# Side-chain substitutions in an antibody Fv against ribosomal protein uL24

A surface rich in lysine and arginine poses a chemical problem: its long, flexible side chains are well solvated, and a binder must compensate for the water it displaces. The target here, large ribosomal subunit protein uL24 from *Thermosipho melanesiensis*, presents such a surface, interspersed with acidic and hydrophobic residues.

Target sequence: MARKIKKGDTVKVLSGKDKGKTGEVVTVIPKEDKVVVRGVNIVKRHQRPNAQMRQGGIIEKEAPIYVCKVALVCPSCGQATRVGFRFLDDGRKVRYCKKCGEVIDK

Starting Fv: VH: QVQLVQSGAEVKKPGASVKVSCKASGYTFEYQLINWVRQAPGQGLEWMGWINPNDGASDYAQKVQGRVTMTADTSTSTAYMDLRSLRSDDTAVYYCARRSYEDYRYELDVWGQGTTVTVSS VL: DIVMTQTPLSLSVTPGQPASISCKSSQSLLNLRGKTHLYWYLQKPGQPPQLLIYEASNRASGVPDRFSGSGSGTDFTLKISRVEAEDVGIYYCMQSLQSPITFGQGTKVEIK

Computed backbone of the complex, before any changes:
Amino acid sequence: MARKIKKGDTVKVLSGKDKGKTGEVVTVIPKEDKVVVRGVNIVKRHQRPNAQMRQGGIIEKEAPIYVCKVALVCPSCGQATRVGFRFLDDGRKVRYCKKCGEVIDK
Amino acid sequence: QVQLVQSGAEVKKPGASVKVSCKASGYTFEYQLINWVRQAPGQGLEWMGWINPNDGASDYAQKVQGRVTMTADTSTSTAYMDLRSLRSDDTAVYYCARRSYEDYRYELDVWGQGTTVTVSS
Amino acid sequence: DIVMTQTPLSLSVTPGQPASISCKSSQSLLNLRGKTHLYWYLQKPGQPPQLLIYEASNRASGVPDRFSGSGSGTDFTLKISRVEAEDVGIYYCMQSLQSPITFGQGTKVEIK
């Protein structure tokens, strides 16, 4: 089944503590039906000092959220939308916005 | 060449239903949305909704939500608009129009000839 | 809903003279990818609408170069540099940025 939410998409959180926030999908975790969204589901982690971060401590980072908790923000109309699939005249299969009908993929 | 040919004129009584057909030719029917637009006598254009022939998804204008069903039959390359519980203010010419994705322009580029639906008591 | 407002609603033009039609939208028609979802149509008497201008300023195939579109954001203009008898009809602007698709009220162009 073709994926409705991809890395690089802008999504809007539909429920939970981050409801209404938007952000870029930085990771898709297909096996767990989860995504990681920039600025969403921030949790605190205890980080030990290492070569990359000499000053350890508590850091904040995005934890995965269920894909069902987000909707794609259509790059054409800007609305949170469900995603469908269609073919272009050149035969490519692309995602489209079920609200405005516009193509999402480039 | 791309063409949309619609069914003939209809005269209906209030409370009845009408089903207008729109047969497509000259392109891959599944690849393009079909939009429906109506025009009451002496009035402007009013968008009613669209149907995606590939997956059956649709979106309807609020004014007709609950009374309209848009469908598509890919085996005959024909789209249908079924409007129920007709009222006198549904008297209009009904157009189907293709939503083009050519060069990502997204306009209504090809229109059917129109189907006159008259609702009179 | 995005409201589209055309002015004037009626226009009487001497053949060979210019004509100008304004269309204003209730919000910007510029999408997040930088495209403007504004279109102009002509509906000649007894015919379905036909596309004249796409994305505010581009002429559709087969449209004479006396037709030009301009504008951005919320303010758009269709110009006919020299009106001919075949240009009579009702001109509509349309937005396709958001559902529902909406049209202006129409501008009827007649020859004096």

Numbering runs sequentially along each chain and follows no antibody convention. All structures are models, so every effect on binding is a prediction rather than a measurement. Each step is compared with the parent, the best design up to that point.

## The first and second hypervariable loops

Step 1 combines heavy-chain L33F and N52F with light-chain R33N. The starting Fv has no reliable placement on the target, so the original residues have no assignable contacts. The variant ranks just as poorly. It too lacks a defined binding mode, and the parent is retained.

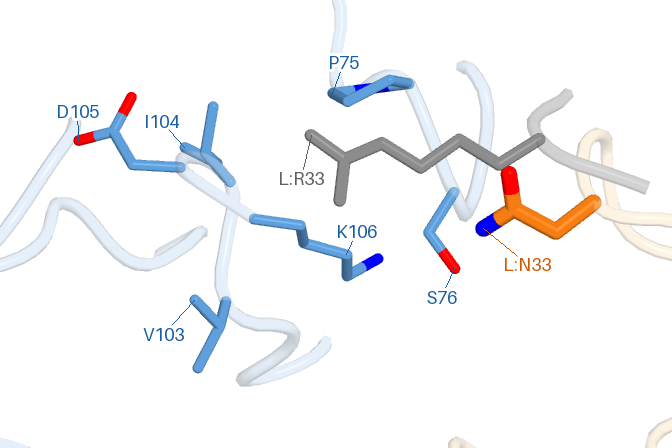
Light-chain R33N near target P75, S76 and K106, with the old side chain in gray, the new one in orange and target residues in blue. In every panel, a dashed line is a polar contact in that particular model; only those that persist from model to model count as bonds in the text.

Step 2 makes light-chain L32K in CDR-L1, again at a position with no known partners. The ranking stays equally low. The model still cannot place the Fv, and the lysine is not kept.

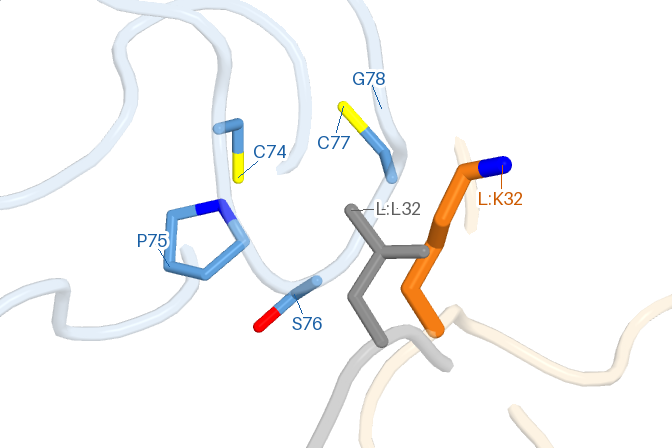
Light-chain L32K beside target residues C74 to G78.

Step 3 introduces heavy-chain N54Y in CDR-H2, where the contacts of the asparagine are likewise undefined. Predicted affinity rises, and this variant becomes the parent. The complex now has a defined arrangement, in which the tyrosine lies against target F85, F87 and K93 and hydrogen-bonds to K93. Its ring probably covers this hydrophobic patch better than a small amide can.

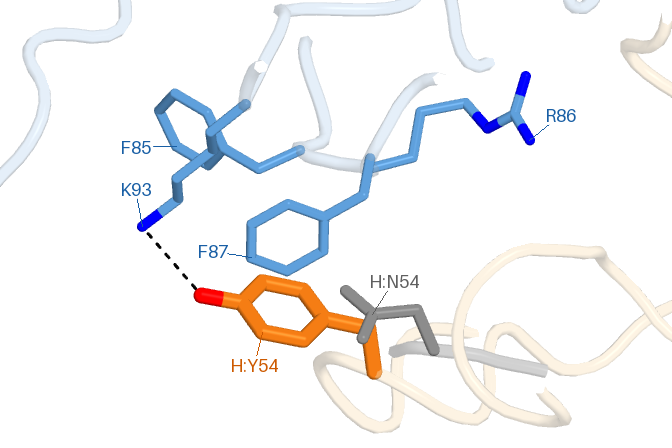
Heavy-chain N54Y with target F85, R86, F87 and K93.

## CDR-H3 and the target's C-terminal segment

Step 4 joins heavy-chain Y104E to light-chain R33N and S99L. In the parent, the tyrosine rests on target V103 and K106. The arginine contacts target P75, S76, K106 and the V103 backbone, and the serine pairs with target K99 backbone to backbone. The variant ranks far worse and is set aside. Its placement becomes uncertain, plausibly because two large side chains leave the same region, although no single substitution can be blamed.

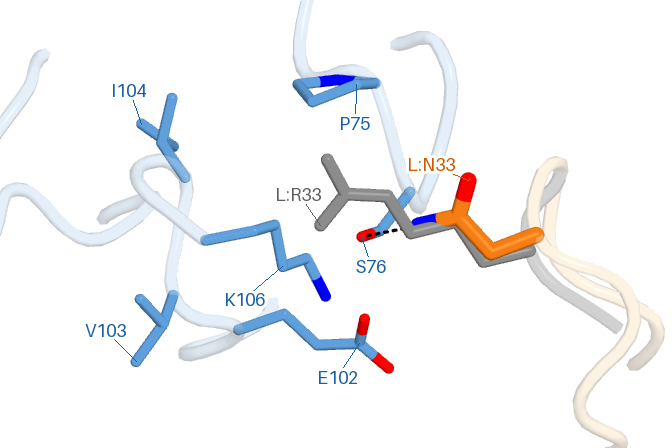
Light-chain R33N among target P75, S76, V103 and K106.

Step 5 makes heavy-chain Y31L, R99L and Y106T. Heavy-chain Y31 touches target F87 and bonds through its backbone to R86, while heavy-chain R99 bonds to the target C100 backbone. Heavy-chain Y106 covers target G101 and E102, with hydrogen bonds to E102 and the V103 backbone. Computed binding goes down sharply, so the parent stands. No dependable binding mode remains. Loss of the CDR-H3 hydrogen bonds is a reasonable but untested explanation.

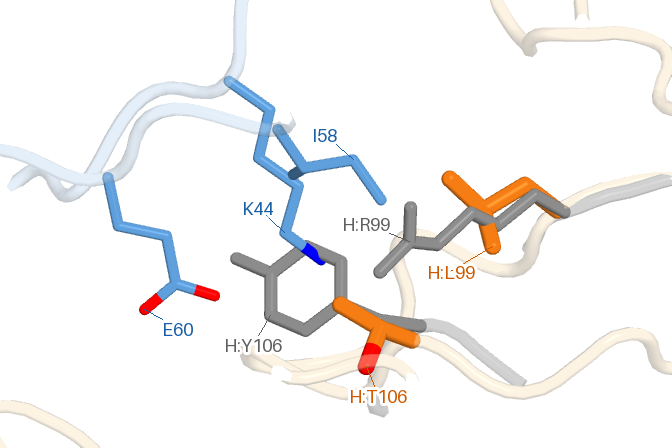
Heavy-chain Y106T and R99L, with the old binder laid onto the new pose near target K44, I58 and E60.

## Around the target's paired strands

Step 6 tests heavy-chain S58E, at a CDR-H2 serine that only grazes target R82. Predicted affinity is essentially unchanged, and the serine stays. The glutamate finds no stable partner, which suggests that it lies outside the useful interface. Elsewhere, heavy-chain Y104 shifts from target K106 toward L88 and R92.

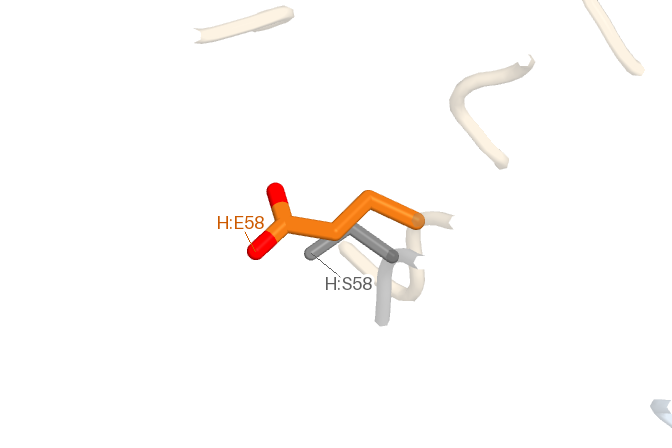
Heavy-chain S58E, with no target residue near enough to be drawn.

Step 7 shortens a CDR-H1 side chain through heavy-chain L33V. The leucine makes only marginal contact with target Y96. The substitution is predicted to impair binding and is dropped. The Fv can no longer be placed reliably, an effect that so light a contact does not explain.

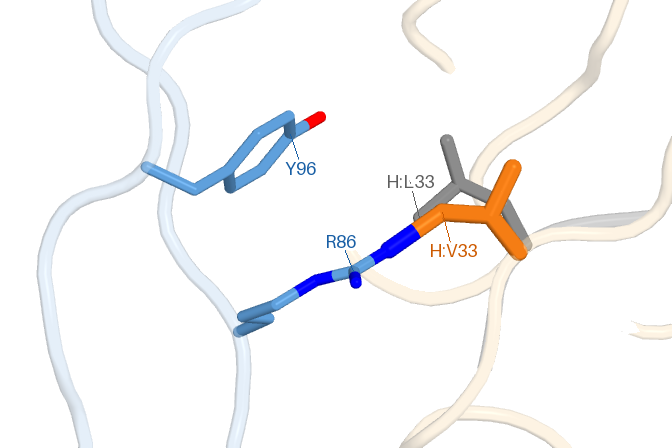
Heavy-chain L33V near target R86 and Y96.

Step 8 combines heavy-chain Y31L and E102Y with light-chain L97K. The original tyrosine contacts target R86 and F87, and the glutamate sits near the similarly charged target D89. The light-chain leucine brushes target C77, Q79, K99 and C100. This design ranks higher, and all three substitutions carry forward.

Heavy-chain L31 preserves the earlier contacts, while the other two new residues hardly reach the target. CDR-H2 also adjusts, gaining a hydrogen bond to target Y96 and losing those to F85 and K93. Relief of repulsion with target D89 may contribute, but this step does not isolate it.

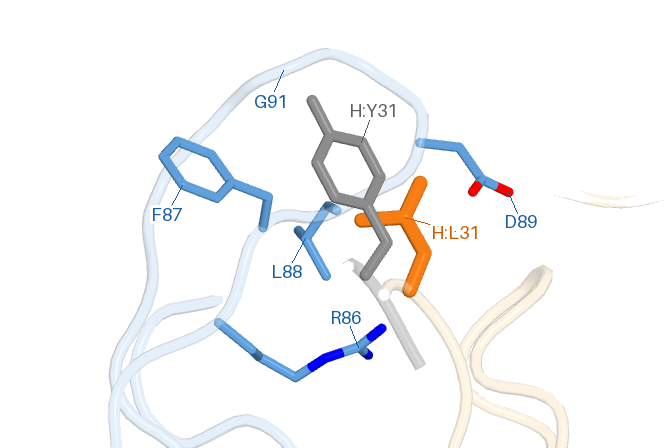
Heavy-chain Y31L beside target R86, F87, L88 and D89.

Step 9 makes heavy-chain L31Y and Y102R with light-chain S99Y. The leucine contacts target R86 and F87, the outgoing tyrosine skims target D89, and the serine just reaches target Q79 and K99. Predicted affinity rises substantially, giving a new parent.

The restored heavy-chain Y31 extends across target F87, L88 and D89, and heavy-chain R102 forms a salt bridge with D89. Light-chain Y99 lies along target K98 to G101 and shares a backbone hydrogen bond with K99. Wider aromatic coverage and charge pairing could both account for the gain.

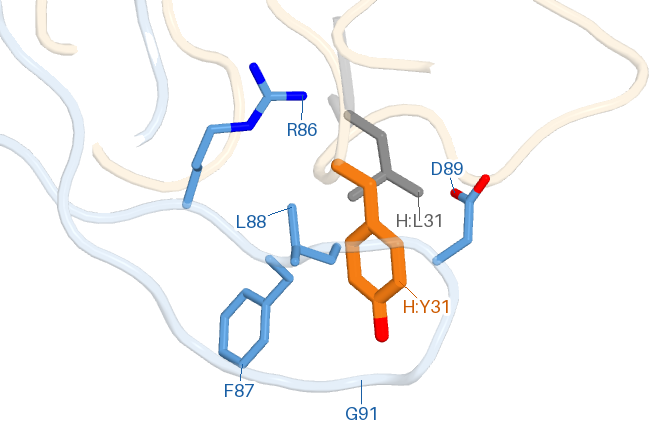
Heavy-chain L31Y with target R86, F87, L88 and D89.

## The target loops around S76 and D89

Step 10 brings together heavy-chain Y104E and light-chain L32K and R33N. The tyrosine contacts target V103 and K106, and both light-chain residues lie against target P75 and S76. The arginine also bonds to the target backbone at V103 and I104. The variant ranks far lower and is discarded. As in step 4, the binding mode dissolves, which casts suspicion on the two shared substitutions without separating them.

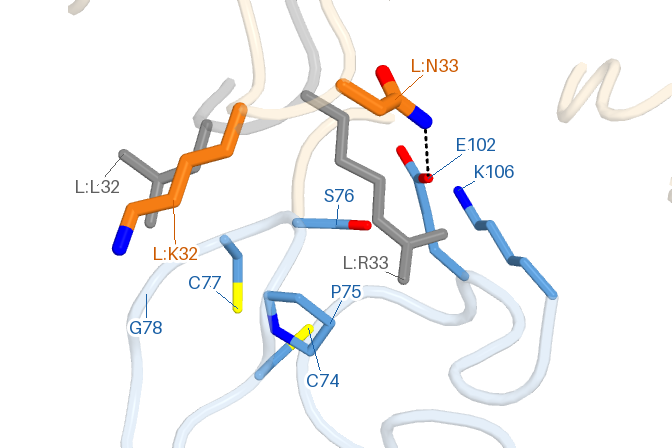
Light-chain R33N and L32K near target P75, S76, E102 and K106.

Step 11 introduces heavy-chain Y101D, replacing a CDR-H3 ring that touches target R86, L88 and V103. Computed binding holds about level, and the tyrosine is retained. The aspartate forms a salt bridge with target R86 but also approaches target D89, whose bridge to heavy-chain R102 disappears. The gain and the losses may cancel.

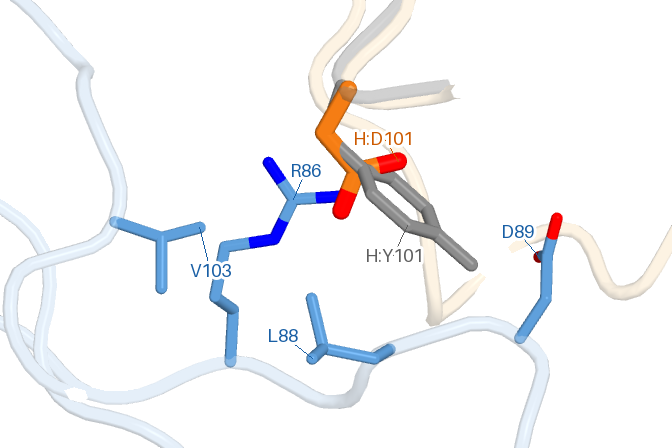
Heavy-chain Y101D among target R86, L88, D89 and V103.

Step 12 tests heavy-chain Y31E alone, at the ring spanning target F87, L88 and D89. Predicted affinity falls, leaving the parent in place. The glutamate keeps the backbone bond to target R86, but of those three residues it touches only D89. Exchanging hydrophobic coverage for an acid beside another acid is the likely cost.

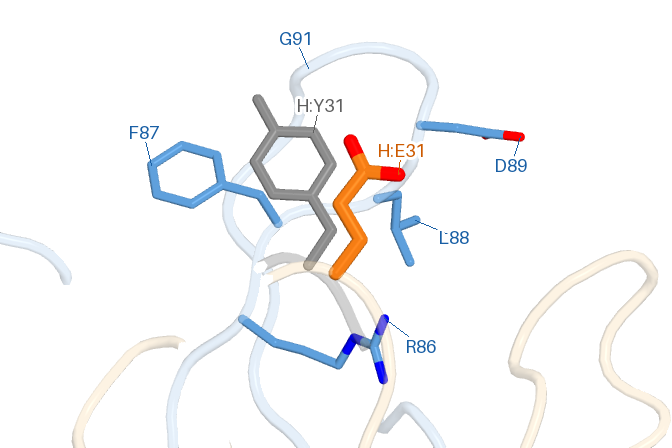
Heavy-chain Y31E beside target R86, F87, L88 and D89.

Step 13 combines heavy-chain Y31E and Y54S with light-chain R33N. The two tyrosines flank target F87, and the arginine reaches target P75, S76 and the C-terminal backbone. The set is predicted to impair binding severely and is not kept. No trustworthy placement emerges, perhaps because contacts are removed from two separate parts of the interface at once.

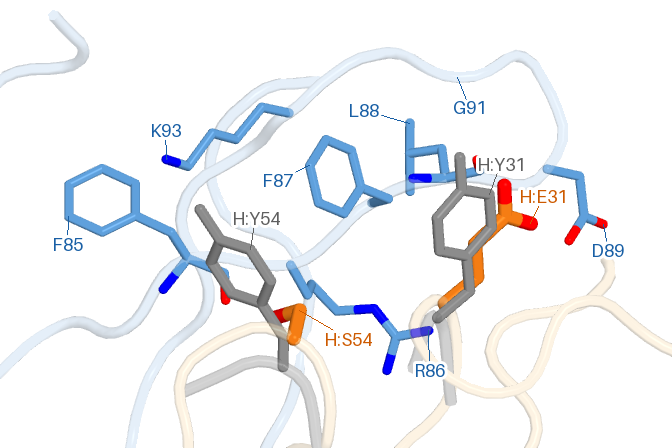
Heavy-chain Y31E and Y54S with target F85, F87, D89 and K93.

## The target's cysteine-bearing loops

Step 14 makes light-chain H37R in CDR-L1, where the histidine touches and hydrogen-bonds to target E102. Computed binding goes up, and the arginine enters the parent. It forms a salt bridge with target E102. That pairing appears to outweigh both its proximity to target K106 and several lost contacts, including the bridge between heavy-chain R102 and target D89.

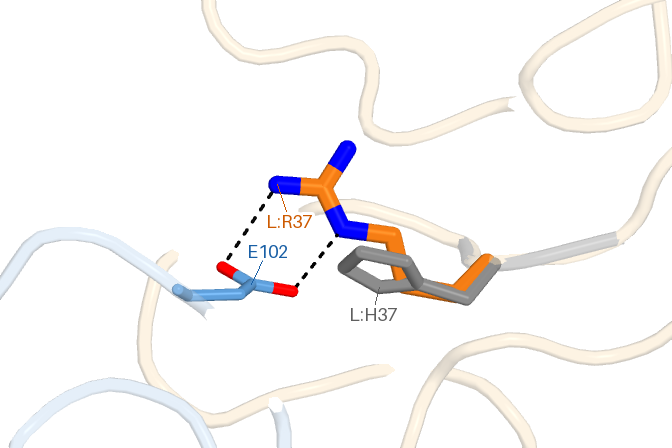
Light-chain H37R with target E102.

Step 15 joins heavy-chain Y54E and A57D to light-chain L32H. The tyrosine contacts target F85, F87 and K93, the alanine lightly meets target Y96 and K98, and the leucine rests on target S76. The design ranks about the same and is not adopted.

Heavy-chain E54 retains only target F87, while heavy-chain D57 gains a salt bridge to target K98. Light-chain H32 keeps a backbone bond to target S76 and touches C77 and G78. The new contacts may offset the loss of the ring.

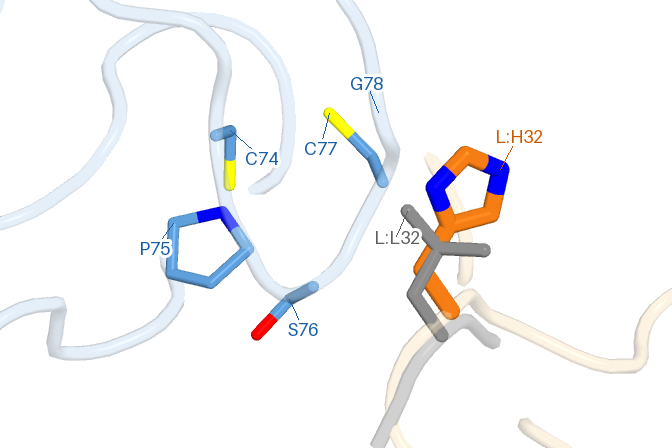
Light-chain L32H beside target residues C74 to G78.

Step 16 changes that same leucine, which lies on target S76, through light-chain L32Y. Predicted affinity shows no clear change, so leucine remains. The ring adds contact with target C77 and G78, and the backbone bond to S76 persists. This position may contribute mainly through its backbone.

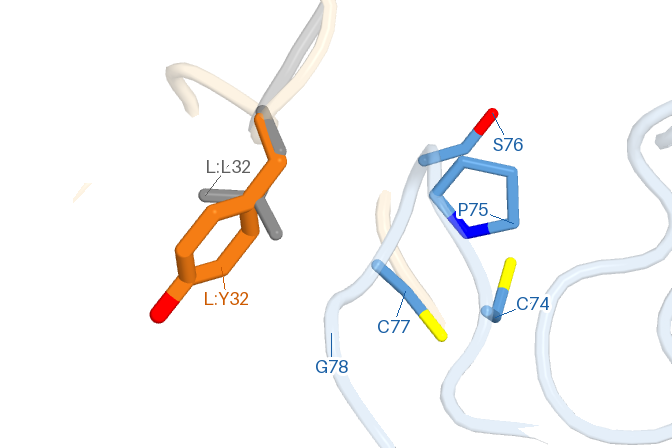
Light-chain L32Y along target residues C74 to G78.

Step 17 makes light-chain Y99E, at the CDR-L3 ring covering target K98 to G101. The variant ranks lower, and the parent is unchanged. The glutamate keeps the backbone bond but touches only target K99, and heavy-chain contacts with target L88 are also lost. Despite the neighboring lysines, a negative charge apparently cannot replace the broad face of the ring.

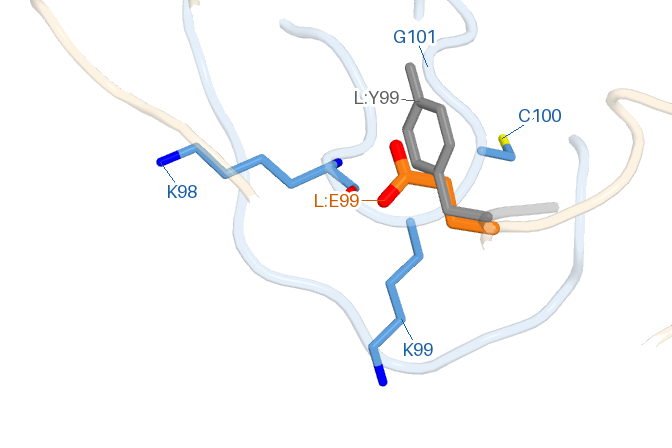
Light-chain Y99E with target K98, K99, C100 and G101.

Step 18 combines heavy-chain Y31E and A57D with light-chain Y99S. The tyrosines cover target F87 to D89 and K98 to G101, respectively, while the alanine grazes target Y96 and K98. Computed binding goes down, and none of the substitutions is kept. Heavy-chain D57 bridges to target R82 and K98, but packing at the former tyrosine positions shrinks to target F87 and K99. The added salt bridges seem insufficient to repay the lost coverage.

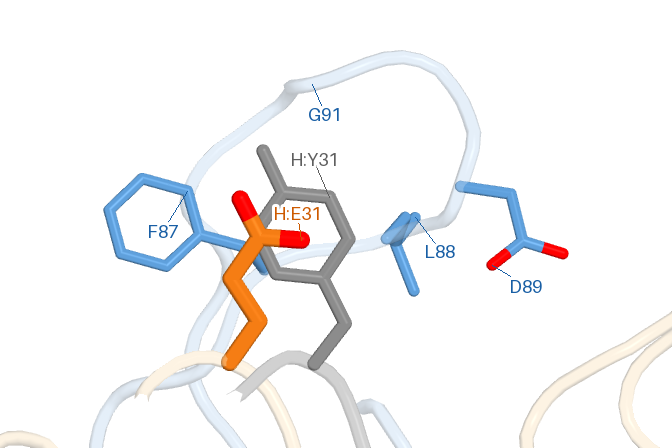
Heavy-chain Y31E near target F87, L88, D89 and G91.

## The interface as a whole

The best design is the one from step 14. It ranks far better than the start and has a confidently modeled interface. It carries heavy-chain N54Y and E102R together with light-chain H37R, L97K and S99Y.

Final Fv: VH: QVQLVQSGAEVKKPGASVKVSCKASGYTFEYQLINWVRQAPGQGLEWMGWINPYDGASDYAQKVQGRVTMTADTSTSTAYMDLRSLRSDDTAVYYCARRSYRDYRYELDVWGQGTTVTVSS VL: DIVMTQTPLSLSVTPGQPASISCKSSQSLLNLRGKTRLYWYLQKPGQPPQLLIYEASNRASGVPDRFSGSGSGTDFTLKISRVEAEDVGIYYCMQSKQYPITFGQGTKVEIK

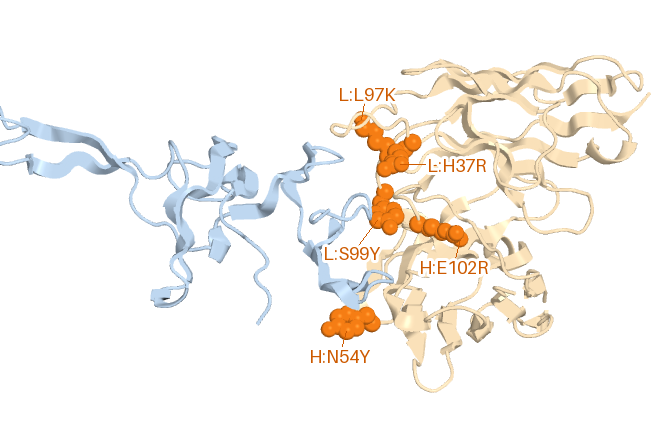
The final complex, with the target in pale blue, the binder in pale orange and side chains that differ from the start as orange spheres.

The predictions favor tyrosine at three positions: heavy-chain 54 against target F85, F87 and K93, heavy-chain 31 across target F87 to D89, and light-chain 99 along target K98 to G101. They also favor arginine at light-chain 37, facing target E102, and leucine over valine at heavy-chain 33. Single substitutions support each preference, although leucine at heavy-chain 31 and glutamate at heavy-chain 54 are tolerated in combinations.

Heavy-chain R99, Y104 and Y106 and light-chain R33 engage the target's C-terminal segment through packing and hydrogen bonds to its backbone. The models favor keeping these large side chains, on evidence from grouped substitutions only. Light-chain 32 and heavy-chain 58 appear more permissive.

The main thing to avoid is trading an aromatic contact for an acid simply because the target is basic. No variant that introduces aspartate or glutamate ranks clearly above its parent, even when a salt bridge forms. Predicted affinity is best served by broad ring contacts, preserved backbone hydrogen bonds and a positive charge at target E102.